Side-chain replacements in a nanobody directed against an SCP2 domain-containing protein

The starting design was a nanobody (VHH) of 114 residues, modelled with its framework face and complementarity-determining regions (CDRs) against an SCP2 domain-containing protein from Gammaproteobacteria. Nothing was measured experimentally; all structures and binding effects were computational predictions.

Target sequence: MKVRQIAAIVALLSAPYYAQACLADGGVDGAIFASPAGTFEVAVAFHQAQKQGEISRSNQANWLTVQFLLMQKLQAGYSNQVFDVTLFDMAGQHFYRLIGDGKQVRLLPHEIPNKDYAEVVVTDVDVLTAMVRGKLSFSQAQTLGVVFNAEVSTPFEHLMQKSFS

Starting nanobody sequence: QVQLQESGGGLVQAGGSLRLSCAASGSDEIIDEIGWYRQAPGKQREFVAISYNGKPYSAGSVKGRFTISRDNAKNTVYLQMNSLEPEDTAVYYCNVYDRNNNYWGQGTQVTVSA

Predicted starting complex, target first:
């Protein structure tokens, strides 16, 4: 049994609080939604990149396909990197954990942030879309400012740069 | 704009087979990314299979039982579903990603009886 998968599934499967769990990603119920540091910067950078034709906003984002393709690319590039990174998707307003345990890389969708998290990587589903489809490298995304705080984990940053070159 | 038409759903007994079709129209070019997704009542939509850059991929839960294939001349993708189980009961949706847009079909019902 995968303990971390169970924790993520339990958070998602707590149906009476699903909307509250999404709100609790950044705030108190019903009033304040606090986003991770860097969310405003990524939003501005995305808008500028979009105006310049570097990135497009999807009309109906398909996170399921993006998640699958992302994991296919990362598994192919993965060797033995160890990391536990929290990702925030700006457009979807959801947290995810991306974990390299030395044997495989895994993504836990819809993860509620832990108070012990030191760092959050901020990006956007359409940035990831562009990367998995070969239209944008990870280094280009960093230069455009549409990925924030990836350097908090050197193994993670290097795997992303290798996988999306 | 791309238009999608799913077909081939229906009622089948456990252990049986069905073949779903997703025909894409409104583009003269070959669409490189066509996939299948499903949603059972009261559950989240989940990935089933995709044809991506000419290669087939499938979810672990259906690997070995479901096979995706395509007819490039018709921009049509097929999902061959074998060894069906009651847990495969769902509405099956086709999705196409084309030039930064996602297009979804209306869905086709698959019901697997014990």
């Amino acid at each position: 049994m995968k303990v971390r998968q169970i924790a993520a599934i339990v958070a998602l499967l707590s149906a009476p609080y699903y909307a509250q769990a999404c709100l609790a990603d950044g705030g108190v119920d019903g009033a304040i939604f606090a986003s991770p540091a860097g969310t405003f910067e990524v939003a501005v950078a995305f808008h500028q990149a979009q105006k310049q034709g570097e990135i497009s906003r999807s009309n109906q984002a398909n996170w399921l396909t993006v998640q699958f393709l992302l994991m296919q690319k990362l598994q192919a590039g993965y060797s033995n990197q160890v990391f536990d990174v929290t990702l925030f998707d700006m457009a979807g307003q959801h947290f995810y954990r991306l974990i390299g345990d030395g044997k495989q890389v895994r993504l836990l969708p819809h993860e509620i942030p832990n108070k012990d998290y030191a760092e959050v990587v901020v990006t956007d589903v359409d940035v990831l879309t562009a990367m998995v489809r070969g239209k944008l490298s990870f280094s280009q995304a960093q230069t455009l400012g549409v990925v924030f705080n990836a350097e908090v984990s050197t193994p993670f940053e290097h795997l992303m740069q290798k996988s999306f070159s | 704009q791309v238009q999608l038409q799913e077909s081939g759903g229906g009622l089948v007994q456990a252990g049986g087979s069905l073949r779903l079709s997703c025909a894409a129209s409104g583009s003269d070019e070959i669409i490189d990314e066509i996939g299948w997704y499903r949603q059972a009542p009261g559950k989240q939509r989940e990935f089933v299979a995709i044809s991506y850059n000419g290669k087939p991929y499938s979810a672990g839960s259906v690997k070995g039982r479901f096979t995706i294939s395509r007819d490039n001349a018709k921009n049509t993708v097929y999902l061959q579903m074998n060894s069906l189980e009651p847990e495969d009961t769902a509405v099956y949706y086709c999705n196409v990603y084309d030039r930064n847009n996602n297009y979804w079909g209306q869905g086709t019902q698959v019901t697997v009886s014990a």

Residues were numbered sequentially along each chain, without an antibody numbering scheme. Framework residues Y37, R45 and F47, with Y52 and Y57 of CDR2, covered a helical stretch of the target comprising L64, T65, F68, L69 and Q72. E33 of CDR1 formed a salt bridge with target R133, while CDR3 and the adjoining W104 met the target loop from S56 to N62. Each mutant was made from, and compared with, the best design up to that point, termed the baseline.

With Y57→K applied in CDR2, predicted binding was reduced. The tyrosine had rested against target F68 and Q72, whereas the mutant could not be placed reliably on the target. A flexible, charged lysine was probably a poor substitute for a flat ring beside the phenylalanine.

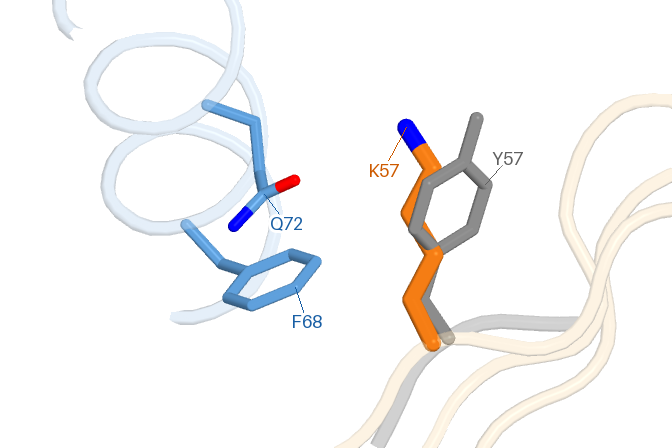
Y57→K beside target F68 and Q72, with the old side chain in gray, the new one in orange and target residues in blue. In every panel, a dashed line is a polar contact in that particular model; the text goes by what most predictions agree on, which may be fewer bonds.

Versus the baseline, the CDR3 mutant N100→Y was predicted to be the weaker binder. The asparagine had touched target S56 and hydrogen-bonded to it. No dependable arrangement emerged with tyrosine, whose long, rigid ring may have been difficult to fit against this loop.

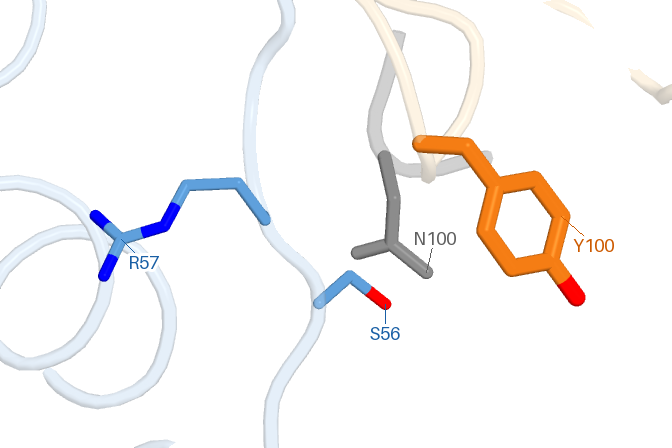
N100→Y near target S56 and R57.

When Y97→K was applied in CDR3, contact with the target was expected to weaken. The tyrosine had lain against target R133, and the mutant's position was uncertain. Lysine removed an aromatic surface suited to arginine and may have introduced repulsion between like charges.

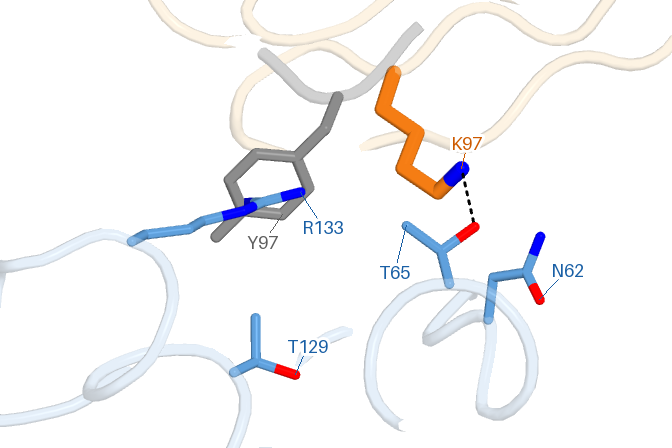
Y97→K with target N62, T65, T129 and R133.

The computed verdict on N95→L, at the base of CDR3, was that binding worsened. The asparagine had hydrogen-bonded to target N62, and the mutant found no convincing fit. Leucine is similar in size but cannot form that bond, which suggested that polarity mattered here.

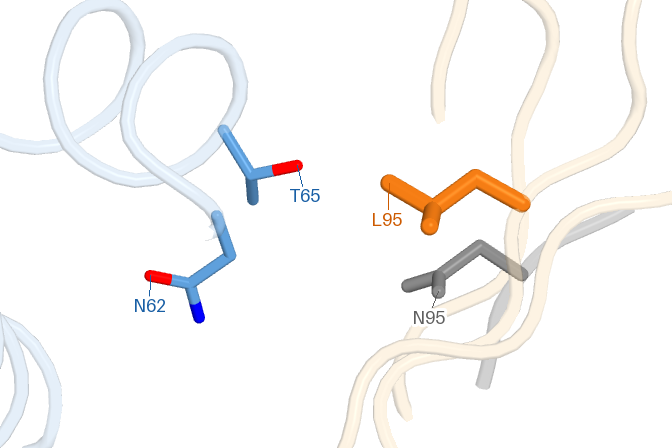
N95→L near target N62 and T65.

Together, I50→Y, Y52→G and Y97→F were predicted to render the nanobody less potent at binding. I50 had only grazed target T65 and F68, Y52 had covered L69, and Y97 had met R133. The resulting complex was poorly defined. Added bulk at 50 or the lost ring at 52 could have been responsible, but the replacements were not separable.

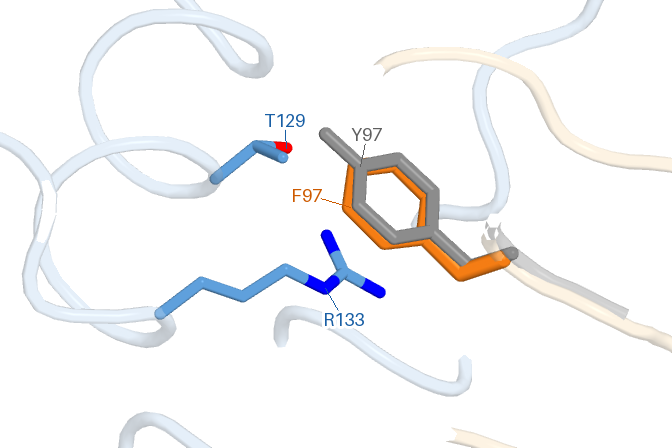
Y97→F beside target T129 and R133, with the mutant laid onto the earlier design's pose.

The mutant carrying Y57→L, S58→D and N95→Q was classified by prediction as affinity-reducing. It had no reliable placement, and any of its replacements could have contributed. Leucine removed the ring facing target F68 and Q72, aspartate put a charge where the nanobody's S58 had brushed F68, and glutamine lengthened the amide that had bonded to target N62.

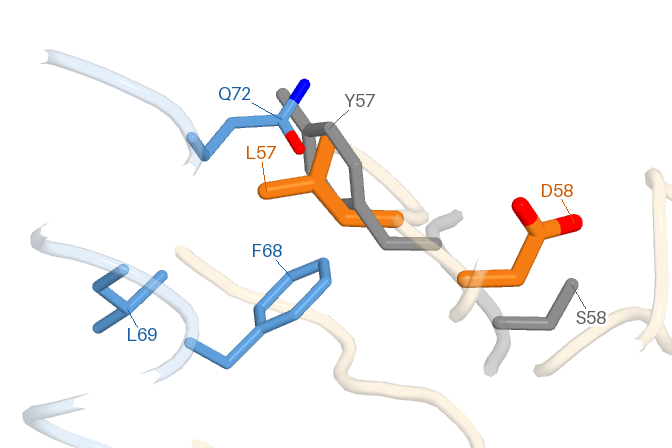
Y57→L and S58→D near target F68, L69 and Q72.

With Y52→I, Y97→R and N102→T applied, modelled binding was reduced. The tyrosines had contacted target L69 and R133, and N102 in CDR3 had hydrogen-bonded to target N59 and Q60. The mutant's orientation remained unresolved. A positive charge facing R133 was one plausible cause, as with lysine, although the other replacements might also have disturbed the fit.

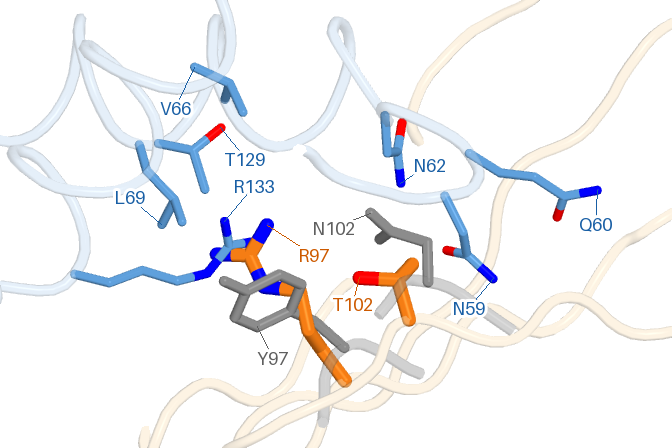
Y97→R and N102→T with target N59, Q60, N62, V66, L69, T129 and R133, the mutant laid onto the earlier design's pose.

Versus the baseline, the Y52→F mutant was predicted to be the stronger binder. Phenylalanine kept the tyrosine's contact with target L69 and additionally met R133. Only a hydroxyl had been removed, so a wholly nonpolar ring apparently settled better between the leucine and the arginine side chain. This mutant became the baseline.

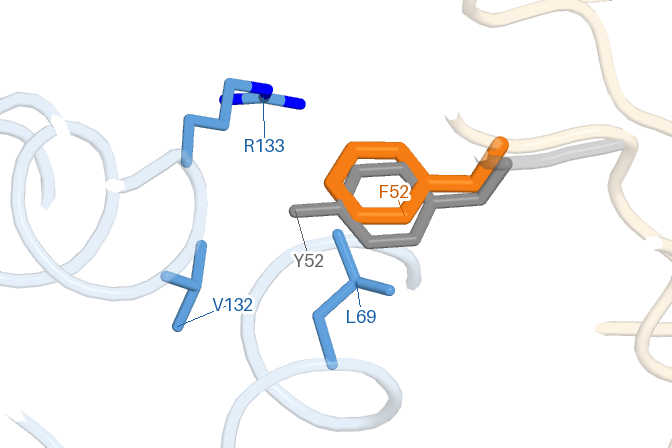
Y52→F among target L69, V132 and R133.

When F52→Y, P56→L and N102→D were applied, contact with the target was expected to weaken greatly. The reversion restored the less favorable hydroxyl beside target L69, and aspartate replaced an amide that had bonded to the backbone of target Q60. P56 in CDR2 had made no lasting contact. No trustworthy complex was obtained, perhaps partly because aspartate cannot ordinarily donate a hydrogen bond as asparagine can.

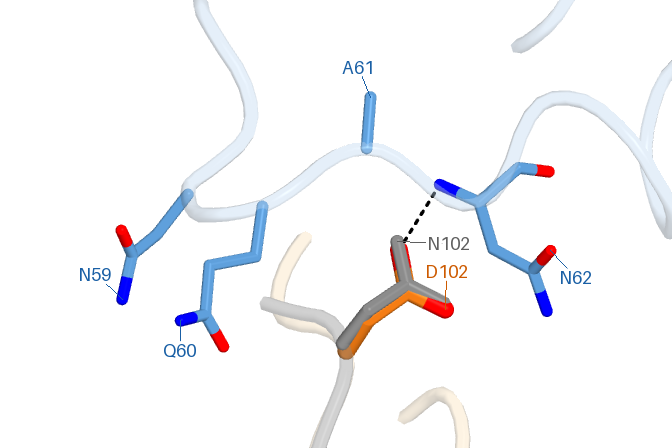
N102→D beside target N59, Q60, A61 and N62.

For Y97→F, N100→L and N102→G together, the computed verdict was that binding worsened markedly. In this baseline, Y97 had touched target T129 and R133, N100 had bonded to S56 and the N59 backbone, and N102 had engaged Q60. The mutant could not be positioned with any certainty. Polar groups had been removed across CDR3, but the contacts did not show which loss, if any, mattered.

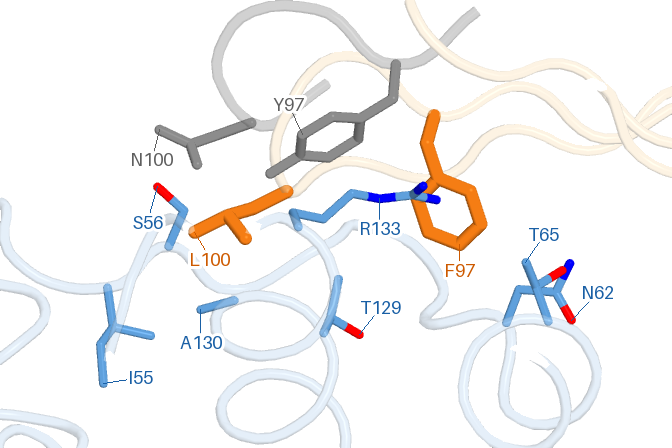
Y97→F and N100→L with target I55, S56, N62, T65, T129, A130 and R133.

The combination of F52→Y, Y97→D and N100→G was predicted to make the nanobody far less potent at binding, and it left the complex ill-defined. Aspartate might have paired with target R133, but it gave up the ring that had covered both R133 and T129. Glycine left no side chain against target S56, and the reversion at 52 further confounded the result.

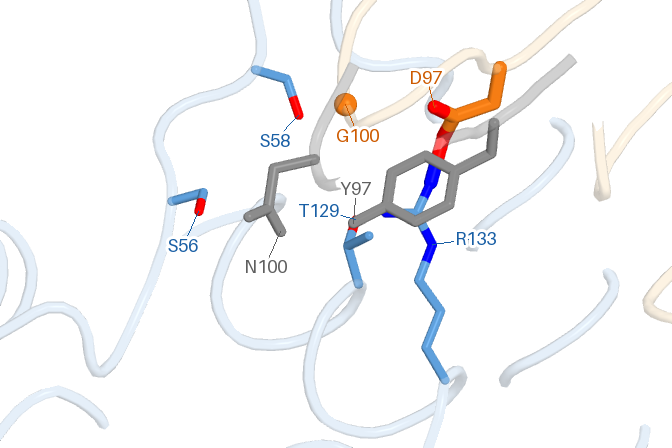
N100→G and Y97→D near target S56, S58, T129 and R133.

The single mutant N100→L was classified by prediction as roughly affinity-neutral. Leucine lost the hydrogen bond to target S56 but still rested against that residue and retained the backbone-to-backbone bond with N59. Elsewhere, Y97 lost contact with target T129. The bond to S56 therefore seemed dispensable, and the earlier tyrosine result more likely reflected size or shape. The baseline was unchanged.

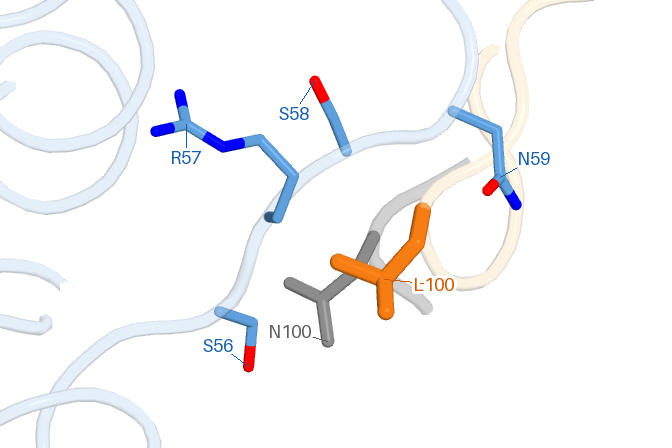
N100→L beside target S56, R57, S58 and N59.

With D28→S, N100→G and N102→D applied, predicted binding was sharply reduced. D28 in CDR1 had made no persistent contact, whereas the asparagines had held target S56, N59 and Q60. No credible binding geometry was found. Both CDR3 replacements had already appeared in unfavorable combinations, which cast suspicion on them without isolating either.

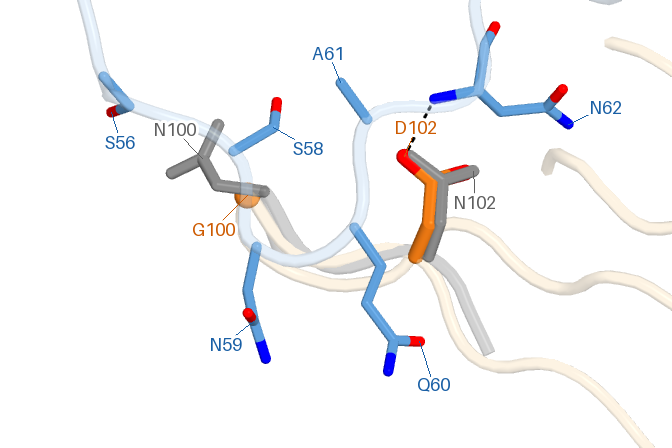
N102→D and N100→G with target S56, S58, N59, Q60, A61 and N62.

Versus the baseline, the mutant with D98→Y, N100→L and N102→G in CDR3 was predicted to be the stronger binder. Neither aspartate nor tyrosine at 98 touched the target steadily. L100 kept its contacts with target S56 and the N59 backbone, while G102 exchanged the Q60 contacts for a backbone bond with N59. Y97 gained a hydrogen bond to target S58, Y37 and N95 settled against target N62, and N101 ceased to rest on N59.

These shifts suggested that CDR3 had reseated along the target loop, perhaps helped by the flexibility of glycine. However, L100 and G102 had fared badly alongside Y97→F when D98 was present, so no single replacement could be credited. All three were carried into the new baseline.

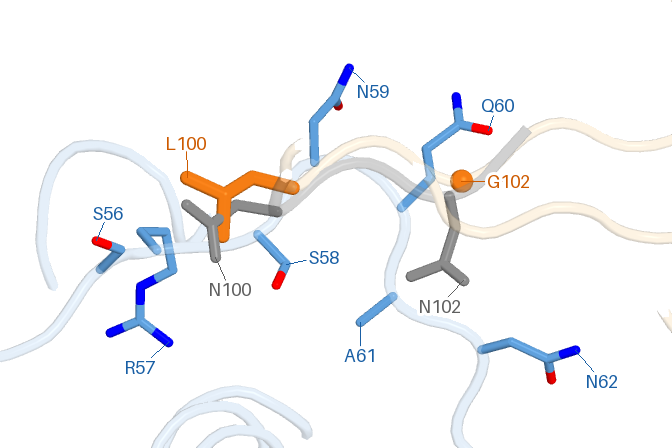
N100→L and N102→G along target S56, R57, S58, N59, Q60, A61 and N62.

When F52→Y, Y57→F and Y97→R were applied, contact with the target was expected to weaken severely. The original rings had covered target L69, F68, Q72, S58 and R133, and the mutant had no well-defined position. The reversion and the positive charge near R133 both resembled earlier unfavorable cases, leaving the effect of removing the Y57 hydroxyl unknown.

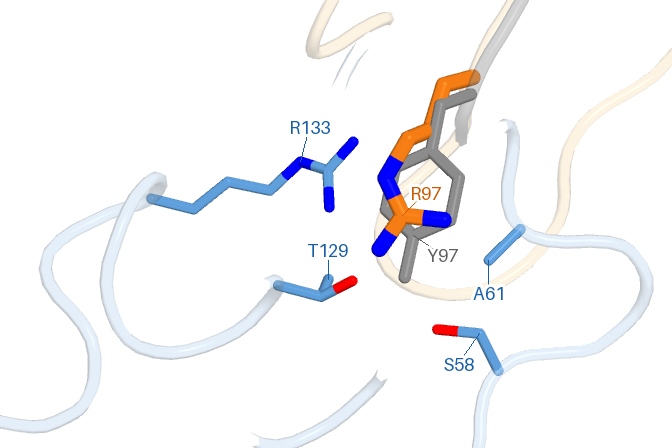
Y97→R near target S58, A61, T129 and R133, with the mutant laid onto the earlier design's pose.

The computed verdict on P56→L, S58→K and Y97→F was that binding improved. Nanobody position 56 still made no steady contact, and K58, like the serine before it, only skimmed target F68. F97 gave up the hydrogen bond to target S58 but stayed against S58 and R133 and also reached A61 and T129. In addition, I50 closed onto target F68, and L100 onto target S58.

Broader nonpolar contact may have outweighed the lost bond, although the CDR2 replacements could have contributed indirectly. This mutant, which became the baseline, contained the whole of the previously unfavorable F97, L100 and G102 combination. The effect of that combination evidently depended on positions 56, 58 or 98, for reasons the contacts did not explain.

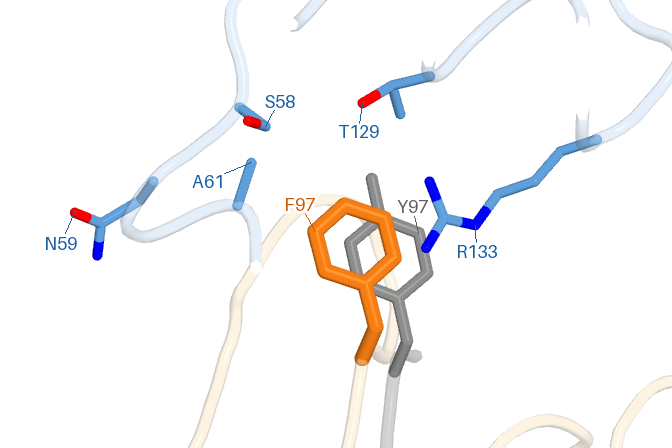
Y97→F among target S58, N59, A61, T129 and R133.

Y57→P, N95→D and N101→R were predicted to render the nanobody much less potent at binding, and no reliable complex resulted. Proline removed the ring against target F68 and Q72 and constrained the CDR2 backbone. Charged residues replaced the asparagines that had hydrogen-bonded to target N62 and N59, respectively. Any of these changes might have disrupted the interface.

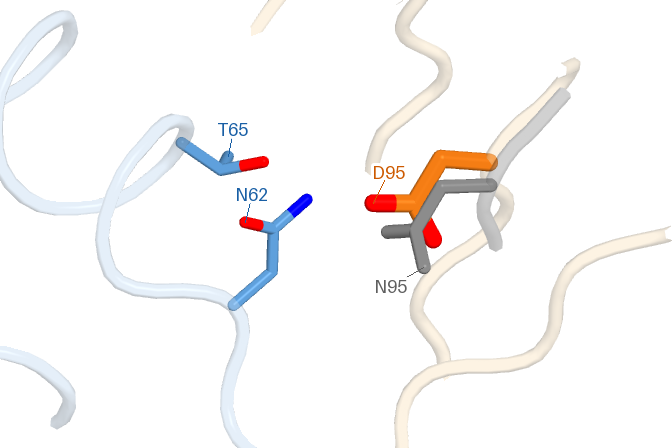
N95→D near target N62 and T65, with the mutant laid onto the earlier design's pose.

The mutant with I50→R, N95→Q and F97→I was classified by prediction as strongly affinity-reducing, and its placement was uncertain. Arginine introduced a charge where isoleucine had met target F68, and glutamine extended the amide paired with target N62. The smaller, branched isoleucine probably could not span target S58, A61, T129 and R133 as the ring had. Their individual contributions remained unresolved.

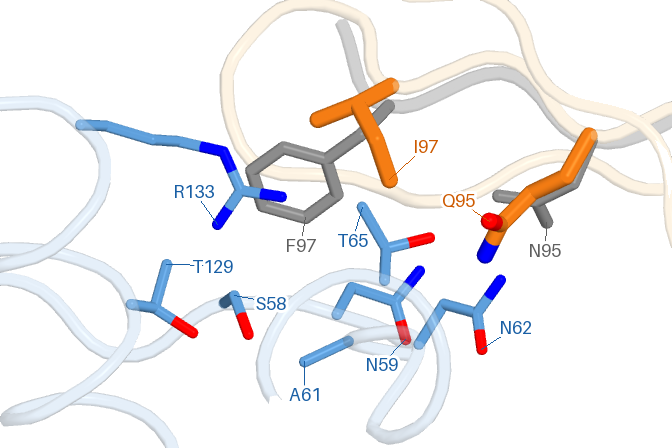
F97→I and N95→Q with target S58, N59, A61, N62, T65, T129 and R133, the mutant laid onto the earlier design's pose.

The best design overall carried Y52→F, P56→L, S58→K, Y97→F, D98→Y, N100→L and N102→G. Its predicted binding was far better than that of the starting design, although its interface was modelled with only moderate confidence.

Final nanobody sequence: QVQLQESGGGLVQAGGSLRLSCAASGSDEIIDEIGWYRQAPGKQREFVAISFNGKLYKAGSVKGRFTISRDNAKNTVYLQMNSLEPEDTAVYYCNVFYRLNGYWGQGTQVTVSA

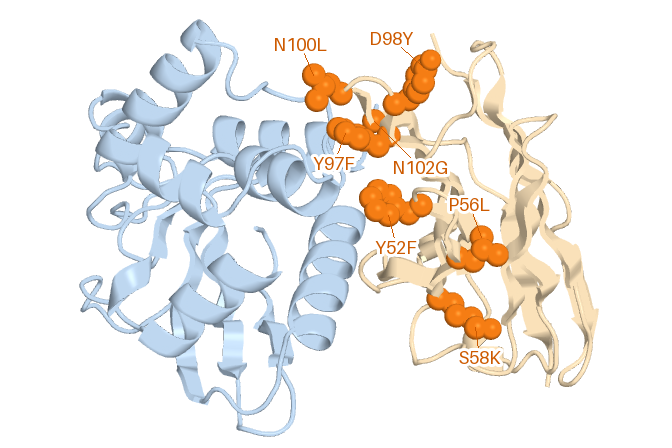
The whole final complex, with the target in pale blue, the nanobody in pale orange and side chains differing from the start as orange spheres.

Taken together, the predictions favored aromatic and nonpolar cover for the target's helices: F47, I50 and Y57 around target F68, phenylalanine rather than tyrosine at 52 against L69, and a ring at 97 beside R133 and its salt bridge with E33. The target loop was best served by a short, neutral amide at 95 for N62 and by backbone bonds from L100 and G102 to N59, with either leucine or asparagine acceptable at 100. Y37, R45 and W104 supported the interface around target N62 and L64 but, like E33 and F47, were never varied.

The predictions disfavored lysine at 57 or 97, leucine at 95 and tyrosine at 100. Other nonaromatic residues at 52, 57 and 97, charges at 50, 95, 101 and 102, and glycine at 100 were suspect only from combined mutants. F97 and G102 were favored only in particular combinations, so they were best retained together with the replacements that accompanied them.